# Side-chain recognition between a minibinder and a putative HTH-type transcriptional regulator

The target is a putative HTH-type transcriptional regulator.

Target sequence: MENDKLDEIDIKILNALQDNSEISFESLGKDLGVSKSTIHYRVMNLKERGIIKKFTAIVDPEKVGMGILAVSLIRAHYNPGYVEYIGDKLKNIQGVWGVYFLIGEHDFVVLIRAKDKEDLNRIVETFISMKEIERSNTHVIIKKIKEDIRVDI

Starting binder sequence: MKLTFTLEQLKKFRKKVNELLDEVLENGADEDYKLTVEILSYMVLNSDMRRKGDKVVAEFRLGKGVFEEATEENYEEAEELAEKIYDSL

Here is the predicted structure of the unmutated complex.
């Protein structure tokens, strides 16, 4: 079996599991015209290859008390190794769920879930208290129009 | 609007804004004033902060479409309220 390529069955499995990971392998096999054993083997192979990274629940932050969403754009002073240093500090702030190093005017984008306004203030104050950070530009997200972690294949 | 803070002043400013919002939501207020305070609270959250030595220059911004019922006067009053709170620091 070719480890570097996805065939049509693999792609259909990935799309089905992204839609509903609770689908039984028997049911998926019926949908795809292959045996339950084939589905099982393919899924295990996709996991071993790291194509399926993990199975997890997706939680609605608002319904669990993390109702303030925000994005911050960070500009930092250059120092050798600063991406690792600043990135490590940013990623370990409670409430930060994404940190990306950027090409452009800003060095990082930081994705934030906060319980309330005081919690967001704590996070933003942490940014500007770091001497390496020159600018912190924070935007509260008022409405999620689309937030879809699935990969179109 | 731009305001310049020490880190301690920034913390106090945001705390005072949050306390004011809590007050109007819990104890009630004139609806126009309540709207002004809500606008202020969102303005403060949407900040562009630049370090200048030991101080922070903060620019507070809010798109006019966030509050459909708000008038230009409500936004002006929110900025005036921010300045009054700042002056009390």
């Amino acid at each position: 079996m070719e480890n570097d390529k996805l065939d049509e069955i693999d792609i259909k499995i990935l799309n089905a599991l992204q839609d509903n990971s609770e689908i039984s392998f028997e049911s998926l096999g019926k949908d795809l015209g292959v045996s339950k054993s084939t589905i099982h083997y393919r899924v295990m192979n996709l996991k071993e290859r790291g194509i399926i990274k993990k199975f997890t629940a997706i939680v609605d932050p608002e319904k669990v008390g993390m109702g303030i969403l925000a994005v911050s754009l960070i500009r930092a002073h250059y120092n050798p190794g600063y991406v690792e240093y600043i990135g490590d500090k940013l990623k370990n702030i409670q409430g930060v769920w994404g940190v990306y190093f950027l090409i452009g005017e800003h060095d990082f984008v930081v994705l934030i879930r906060a319980k309330d306004k005081e919690d967001l203030n704590r996070i933003v104050e942490t940014f500007i208290s770091m001497k390496e950070i020159e600018r912190s530009n924070t935007h509260v997200i008022i409405k999620k129009i689309k937030e879809d972690i699935r990969v179109d294949i | 609007m731009k305001l310049t803070f020490t880190l301690e002043q920034l913390k106090k400013f945001r705390k005072k804004v949050n306390e004011l919002l809590d007050e109007v939501l819990e104890n009630g207020a004139d609806e126009d004033y309540k709207l002004t305070v809500e606008i202020l609270s969102y303005m403060v959250l949407n900040s562009d902060m630049r370090r200048k030595g030991d101080k922070v220059v903060a620019e507070f911004r809010l798109g006019k479409g966030v509050f459909e019922e708000a008038t230009e006067e409500n936004y002006e009053e929110a900025e005036e309220l921010a300045e009054k709170i700042y002056d009390s620091l």

Every structure and ranking here is a computed prediction, and none reflects a measured affinity.

## The strand pairing and its surroundings

The first candidate swaps binder Arg50 to Lys and Arg51 to Tyr, in the second strand. Arg50 lies against the like-charged target Arg135. Arg51 pairs its backbone with target Glu134 and hydrogen-bonds to the backbone of Ile128, Met130 and Ile133. The candidate ranks far worse than the start. No reliable bound arrangement emerges, so contacts cannot assign the blame.

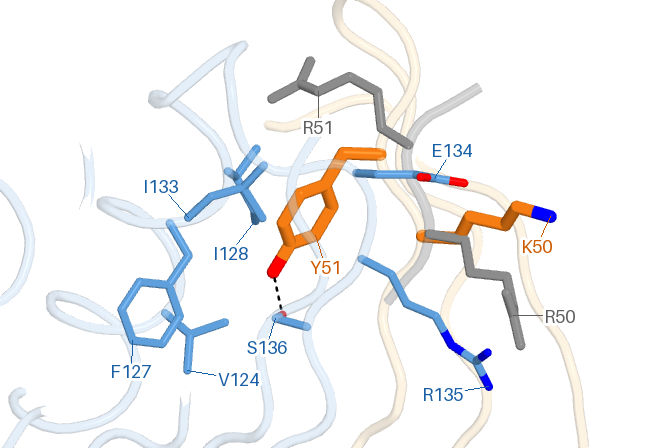
Arg50 to Lys and Arg51 to Tyr near target Ile128, Glu134 and Arg135, with old side chains gray, new ones orange and target residues blue. Each close-up shows one of several predicted models, with close polar atoms joined by dashes; some don't hold up in repeat predictions, and the text doesn't count them.

Binder Asn74, in the third helix, has no lasting contact with the target. Swapping it to His leaves the ranking about the same. The histidine makes no steady contact either, and the starting design stays in place.

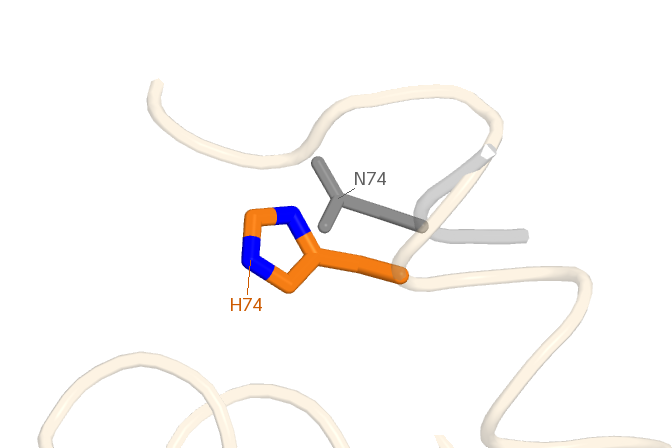
Asn74 to His, with no target residue near enough to draw.

Next, binder Leu45 to Val accompanies Arg50 to Lys. Leu45, in the second helix, rests on target Lys117, Leu120 and Val140, while Arg50 adjoins target Arg135. The pair ranks about level with the start and is not kept. Valine gives up Val140, and lysine preserves the like-charge pairing. This tolerance suggests that Tyr51 caused the earlier drop.

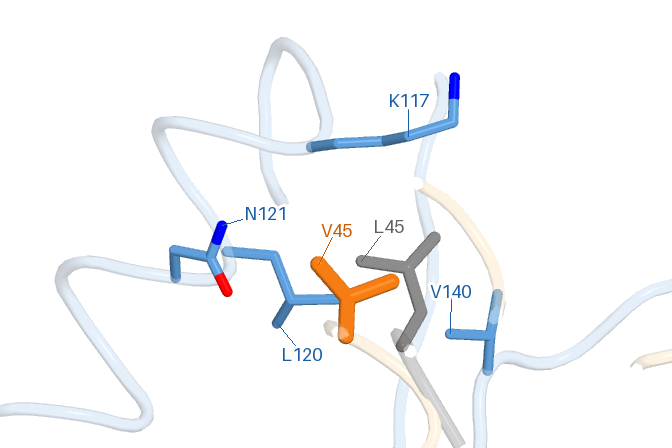
Leu45 to Val beside target Lys117, Leu120, Asn121 and Val140.

## The surfaces around target Ile128 and Val140

Binder Val56 to Ile comes with Glu77 to Ile. Val56 touches target Ile128 from the third strand, whereas Glu77, in the third helix, has no steady target partner. This candidate ranks better and becomes the best design so far. Ile56 still meets Ile128, and Ile77 stays off the interface. The extra carbon at 56 may improve nonpolar packing, but neither swap is tested alone.

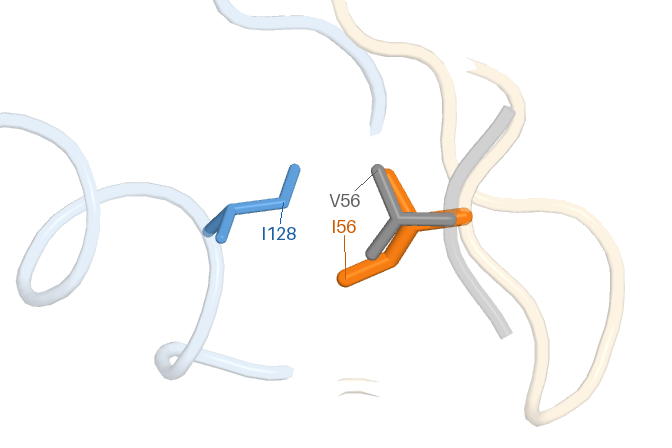
Val56 to Ile against target Ile128.

The following candidate swaps binder Leu21 to Val and Met49 to Leu. Leu21, in the first helix, leans on target Lys117. Met49, in the second strand, covers target Val124 and Ile128 and pairs its backbone with Ser136. The result ranks better, and both swaps are carried forward. Val21 only grazes Lys117, while Leu49 keeps Ile128 and the backbone bond but loses Val124. These thinner contacts do not explain the gain.

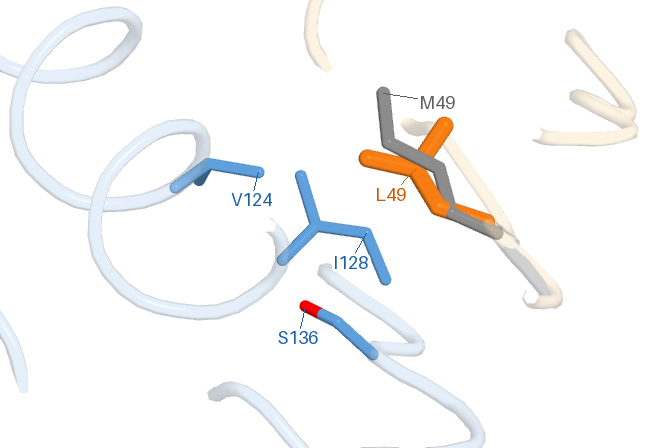
Met49 to Leu near target Val124, Ile128 and Ser136.

Binder Arg50 to Asn and Arg51 to Glu replace, respectively, the neighbor of target Arg135 and the donor to the target backbone at Ile128, Met130 and Ile133. Together they rank far worse than the best design so far. Asn50 still touches Arg135, and Glu51 keeps the strand pairing but loses the side-chain hydrogen bonds. A carboxylate cannot donate to carbonyl oxygens, a loss that probably outweighs any relief of repulsion at 50.

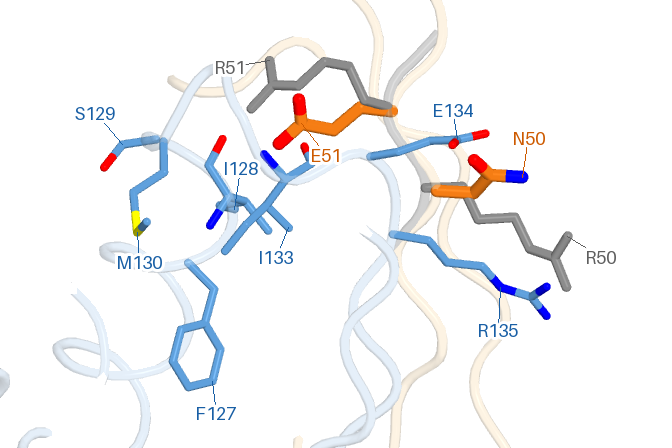
Arg50 to Asn and Arg51 to Glu near target Ile128, Met130, Ile133 and Arg135.

Another candidate combines binder Leu45 to Gly with Ser47 to Asn. Leu45 sits on target Lys117, Leu120 and Val140, and Ser47 pairs its backbone with target Thr138. It ranks worse. Asn47 holds the pairing, but Gly45 scarcely reaches the target, and binder Arg14 loses its hydrogen bond to target Asn121. Lost nonpolar packing is a likely cause, although Asn47 may contribute.

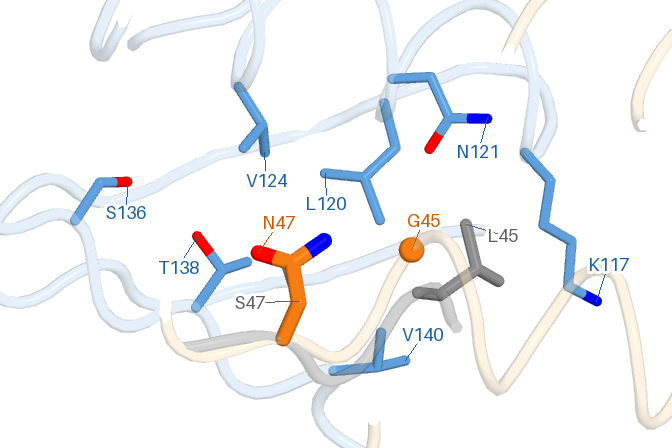
Leu45 to Gly and Ser47 to Asn near target Lys117, Leu120, Thr138 and Val140.

## The helical face and the strand edge

Binder Arg14, in the first helix, touches and hydrogen-bonds to target Asn121. With the single swap Arg14 to His, the candidate ranks better and becomes the best design so far. His14 contacts target Asn121 and Glu125 and hydrogen-bonds to the latter. Binder Asn18 now bonds to Asn121, while binder Val21 and Leu49 settle against target Lys117 and Val124, respectively. The compact ring may let the helices fit more closely.

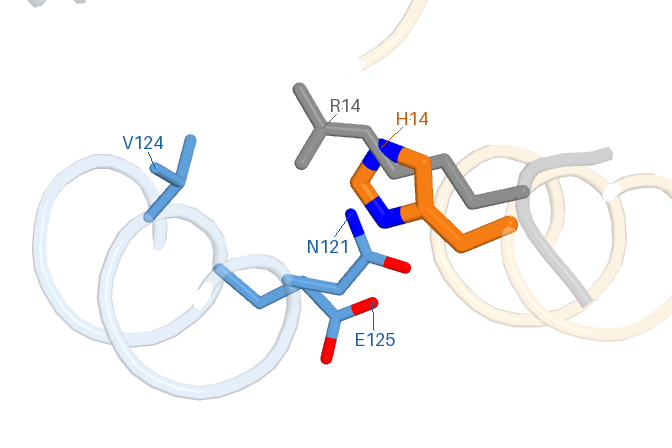
Arg14 to His beside target Asn121, Val124 and Glu125.

Binder Leu45 to Phe and Arg51 to Asn alter both the contact with target Lys117, Leu120 and Val140 and the bonds to the target backbone around Met130. The combination ranks worse. Both new residues retain those partners, but binder Asn18 loses target Glu118 and Asn121, and binder Leu49 loses target Val124. The cost may therefore lie in disturbed neighbors.

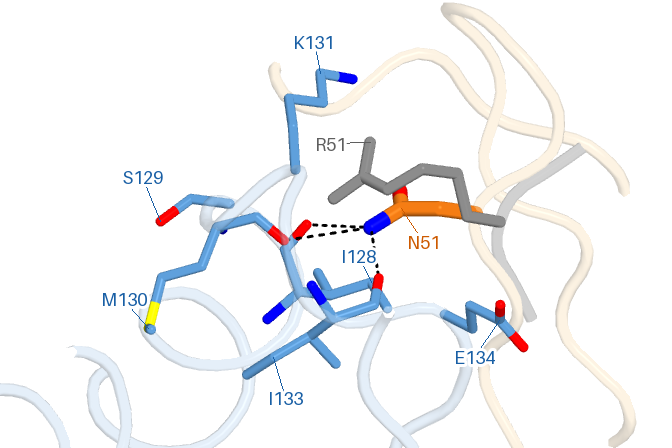
Arg51 to Asn near target Ile128, Met130, Ile133 and Glu134.

The next swaps are binder Lys11 to Tyr and Arg51 to Met. Lys11 lies on target Glu125 from the first helix, and Arg51 bonds to the target backbone around Met130. This candidate ranks far worse, and it cannot be placed on the target with confidence. Methionine's side chain donates no hydrogen bonds, a plausible cause that cannot be separated from the effect of Tyr11.

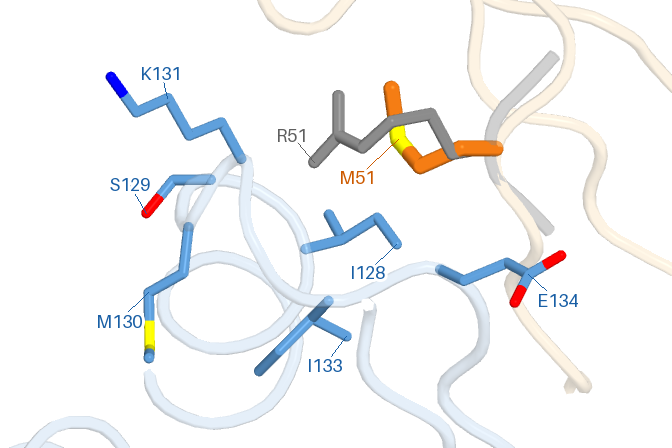
Arg51 to Met, laid onto the earlier design's pose, near target Ile128, Met130 and Ile133.

Binder Leu10 to Tyr is paired with Arg61 to Trp. Leu10, in the first helix, just brushes target Glu125 and Ile128, while the loop residue Arg61 hydrogen-bonds to target Asn137 and the backbone of Thr138. The pair ranks far worse. Tyr10 presses on Glu125, which binder His14 no longer contacts, and Trp61 merely skims target His139. New binder contacts with target Lys117 apparently fail to offset the lost hydrogen bonds.

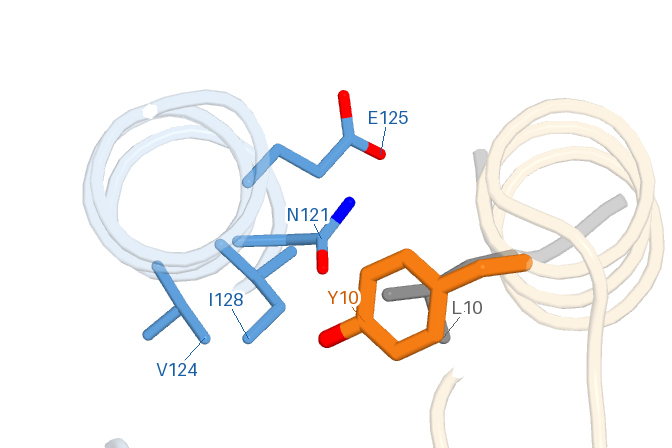
Leu10 to Tyr beside target Asn121, Val124, Glu125 and Ile128.

Binder His14 to Gln and Leu49 to Ser change the residues that meet target Asn121 and Glu125, and Val124 and Ile128, respectively. Against the best design so far, the result ranks far worse. Gln14 loses Glu125, and Ser49 loses Val124 while keeping Ile128 and its backbone pairing. Either the missing hydrogen bond or a small polar group on a nonpolar patch could be responsible.

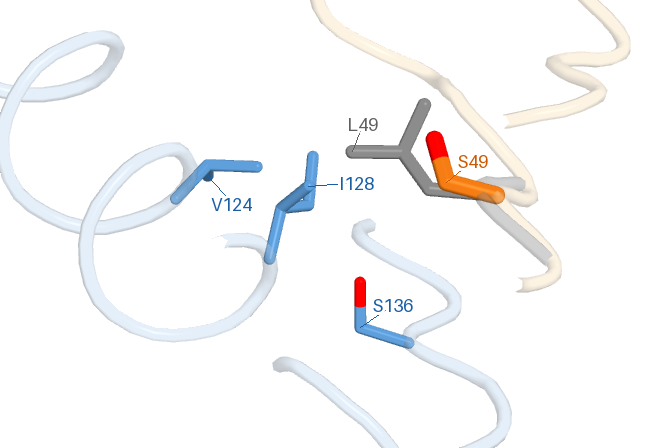
Leu49 to Ser near target Val124, Ile128 and Ser136.

Binder Leu45 to Phe now appears alone, at the contact with target Lys117, Leu120 and Val140. It ranks worse. The ring reaches the same residues, yet binder Asn18 again parts from target Glu118 and Asn121. Extra bulk probably shifts the neighboring helix, and this swap could suffice to explain the earlier result with Asn51.

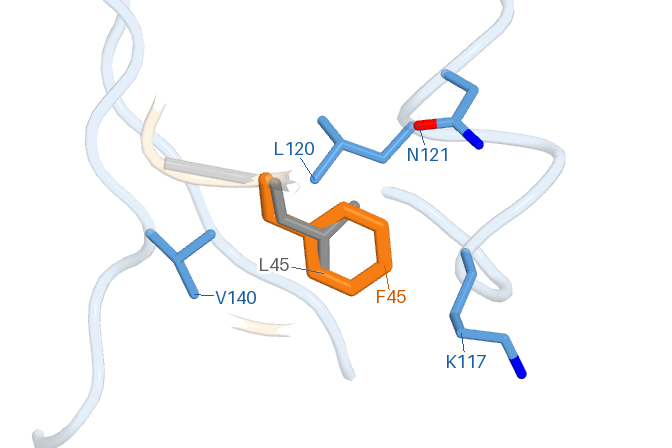
Leu45 to Phe beside target Lys117, Leu120, Asn121 and Val140.

Also on its own, binder Arg51 to Tyr replaces the side chain bonded to the backbone of target Ile128, Met130 and Ile133. The candidate ranks far worse. Tyrosine keeps the Ile128 bond and the strand pairing but loses Met130 and Ile133. A rigid ring seems poorly suited to reaching the carbonyls exposed where the target helix turns into a loop.

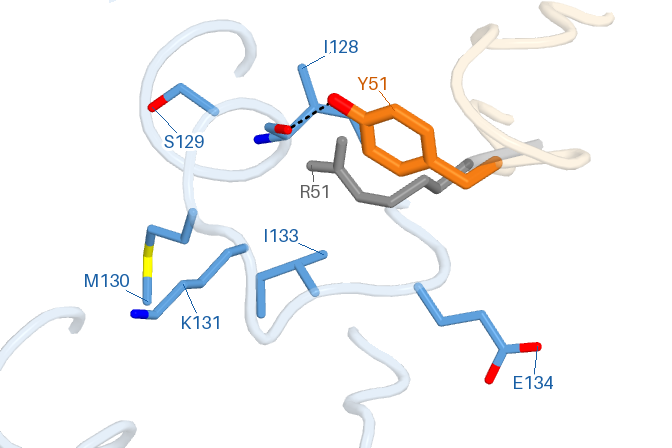
Arg51 to Tyr near target Ile128, Met130, Ile133 and Glu134.

## The charged side chains and their neighbors

Binder Leu10 to Asn comes with Asp48 to Lys. Leu10 lightly touches target Glu125 and Ile128, and Asp48, in the second strand, forms a salt bridge with target Arg135 and contacts Asn137. These swaps rank far worse. Lys48 keeps Asn137 but loses the bridge, Asn10 makes only faint contact, and binder His14 loses Glu125. Charge reversal is a likely cause, though both candidates that replace Leu10 also disturb His14.

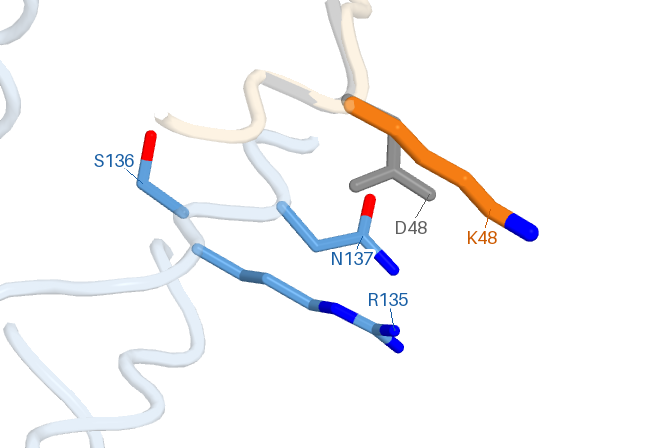
Asp48 to Lys beside target Arg135, Ser136 and Asn137.

Binder Lys11 rests on target Glu125, and binder Ile56 on target Ile128. Swapping Lys11 to Asn and Ile56 to Phe gives a candidate that ranks worse. Asn11 gains a hydrogen bond to Glu125 and Phe56 still meets Ile128, but the contacts that binder Asn18, Val21 and Leu49 gained alongside His14 disappear. The larger ring may wedge the surfaces apart, although its effect is not isolated.

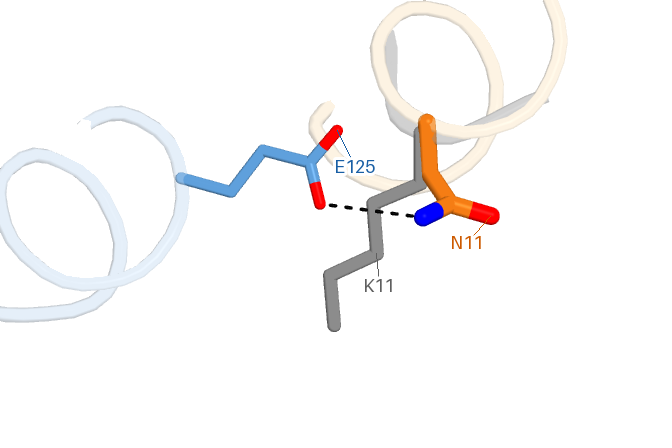
Lys11 to Asn beside target Glu125.

Binder Arg51 to Lys exchanges the donor to the backbone of target Ile128, Met130 and Ile133. The ranking is essentially unchanged, and arginine stays. Lysine reproduces those bonds and the pairing with target Glu134, suggesting that either flexible, positive donor suits the site.

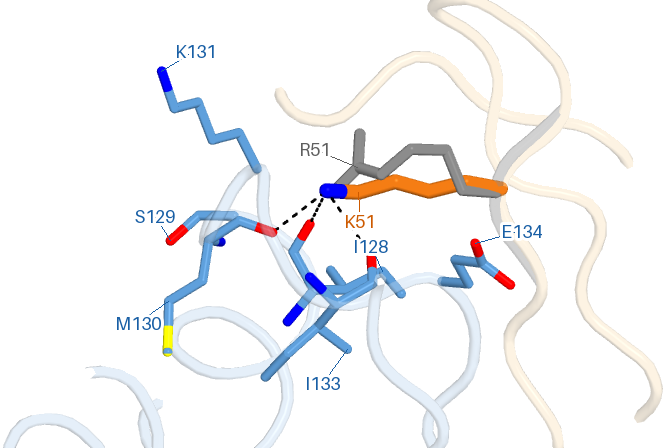
Arg51 to Lys near target Ile128, Met130, Ile133 and Glu134.

Binder Lys11 to Arg accompanies Asn46 to Thr. Lys11 touches target Glu125, and the loop residue Asn46 contacts target Val140 and hydrogen-bonds to its backbone. The candidate ranks about the same and is not adopted. Arg11 gains a salt bridge with Glu125, but Thr46 loses the backbone bond, and binder Arg61 loses its bonds to target Asn137 and Thr138. Gain and loss may cancel.

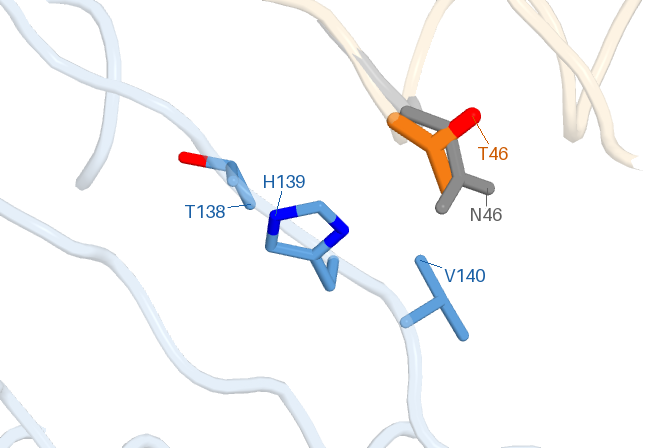
Asn46 to Thr near target Thr138, His139 and Val140.

## The whole interface

The best design overall carries Arg14 to His, Leu21 to Val, Met49 to Leu, Val56 to Ile and Glu77 to Ile. It ranks far better than the start, and its interface is predicted with confidence.

Final binder sequence: MKLTFTLEQLKKFHKKVNELVDEVLENGADEDYKLTVEILSYMVLNSDLRRKGDKIVAEFRLGKGVFEEATEENYEIAEELAEKIYDSL

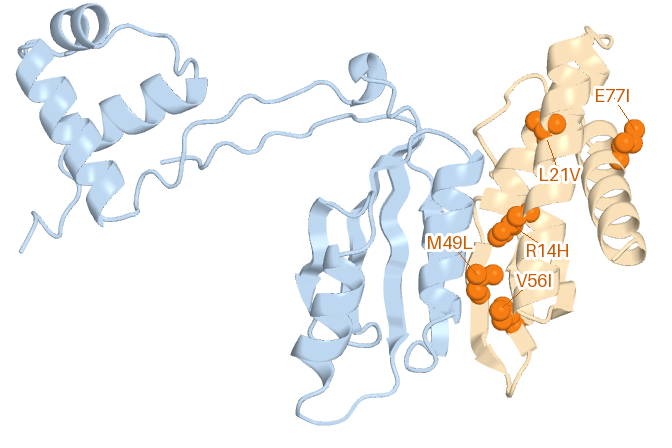
The final complex, with the target pale blue, the binder pale orange and side chains that differ from the start as orange spheres.

The predictions favor a binder strand whose positions 47, 49 and 51 pair with the backbone of target Thr138, Ser136 and Glu134. Position 51 does best with Arg or Lys donating to the target backbone at Ile128, Met130 and Ile133. Paired swaps also support keeping binder Asp48 opposite target Arg135, and binder Arg61 beside target Asn137 and Thr138.

For packing, they favor medium aliphatic side chains: Leu or perhaps Val at binder position 45 against target Lys117 and Leu120, and Leu at 49 and Ile at 56 around target Ile128. Along the first helix, they favor binder His14 and Asn18 hydrogen-bonding to target Glu125 and Asn121, with binder Leu10 retained.

The clearest choices to avoid in the binder are Phe at 45 and Tyr at 51. Evidence from combined swaps also argues against Gly at 45, Lys at 48, Ser at 49, Glu or Met at 51, Phe at 56 and Trp at 61.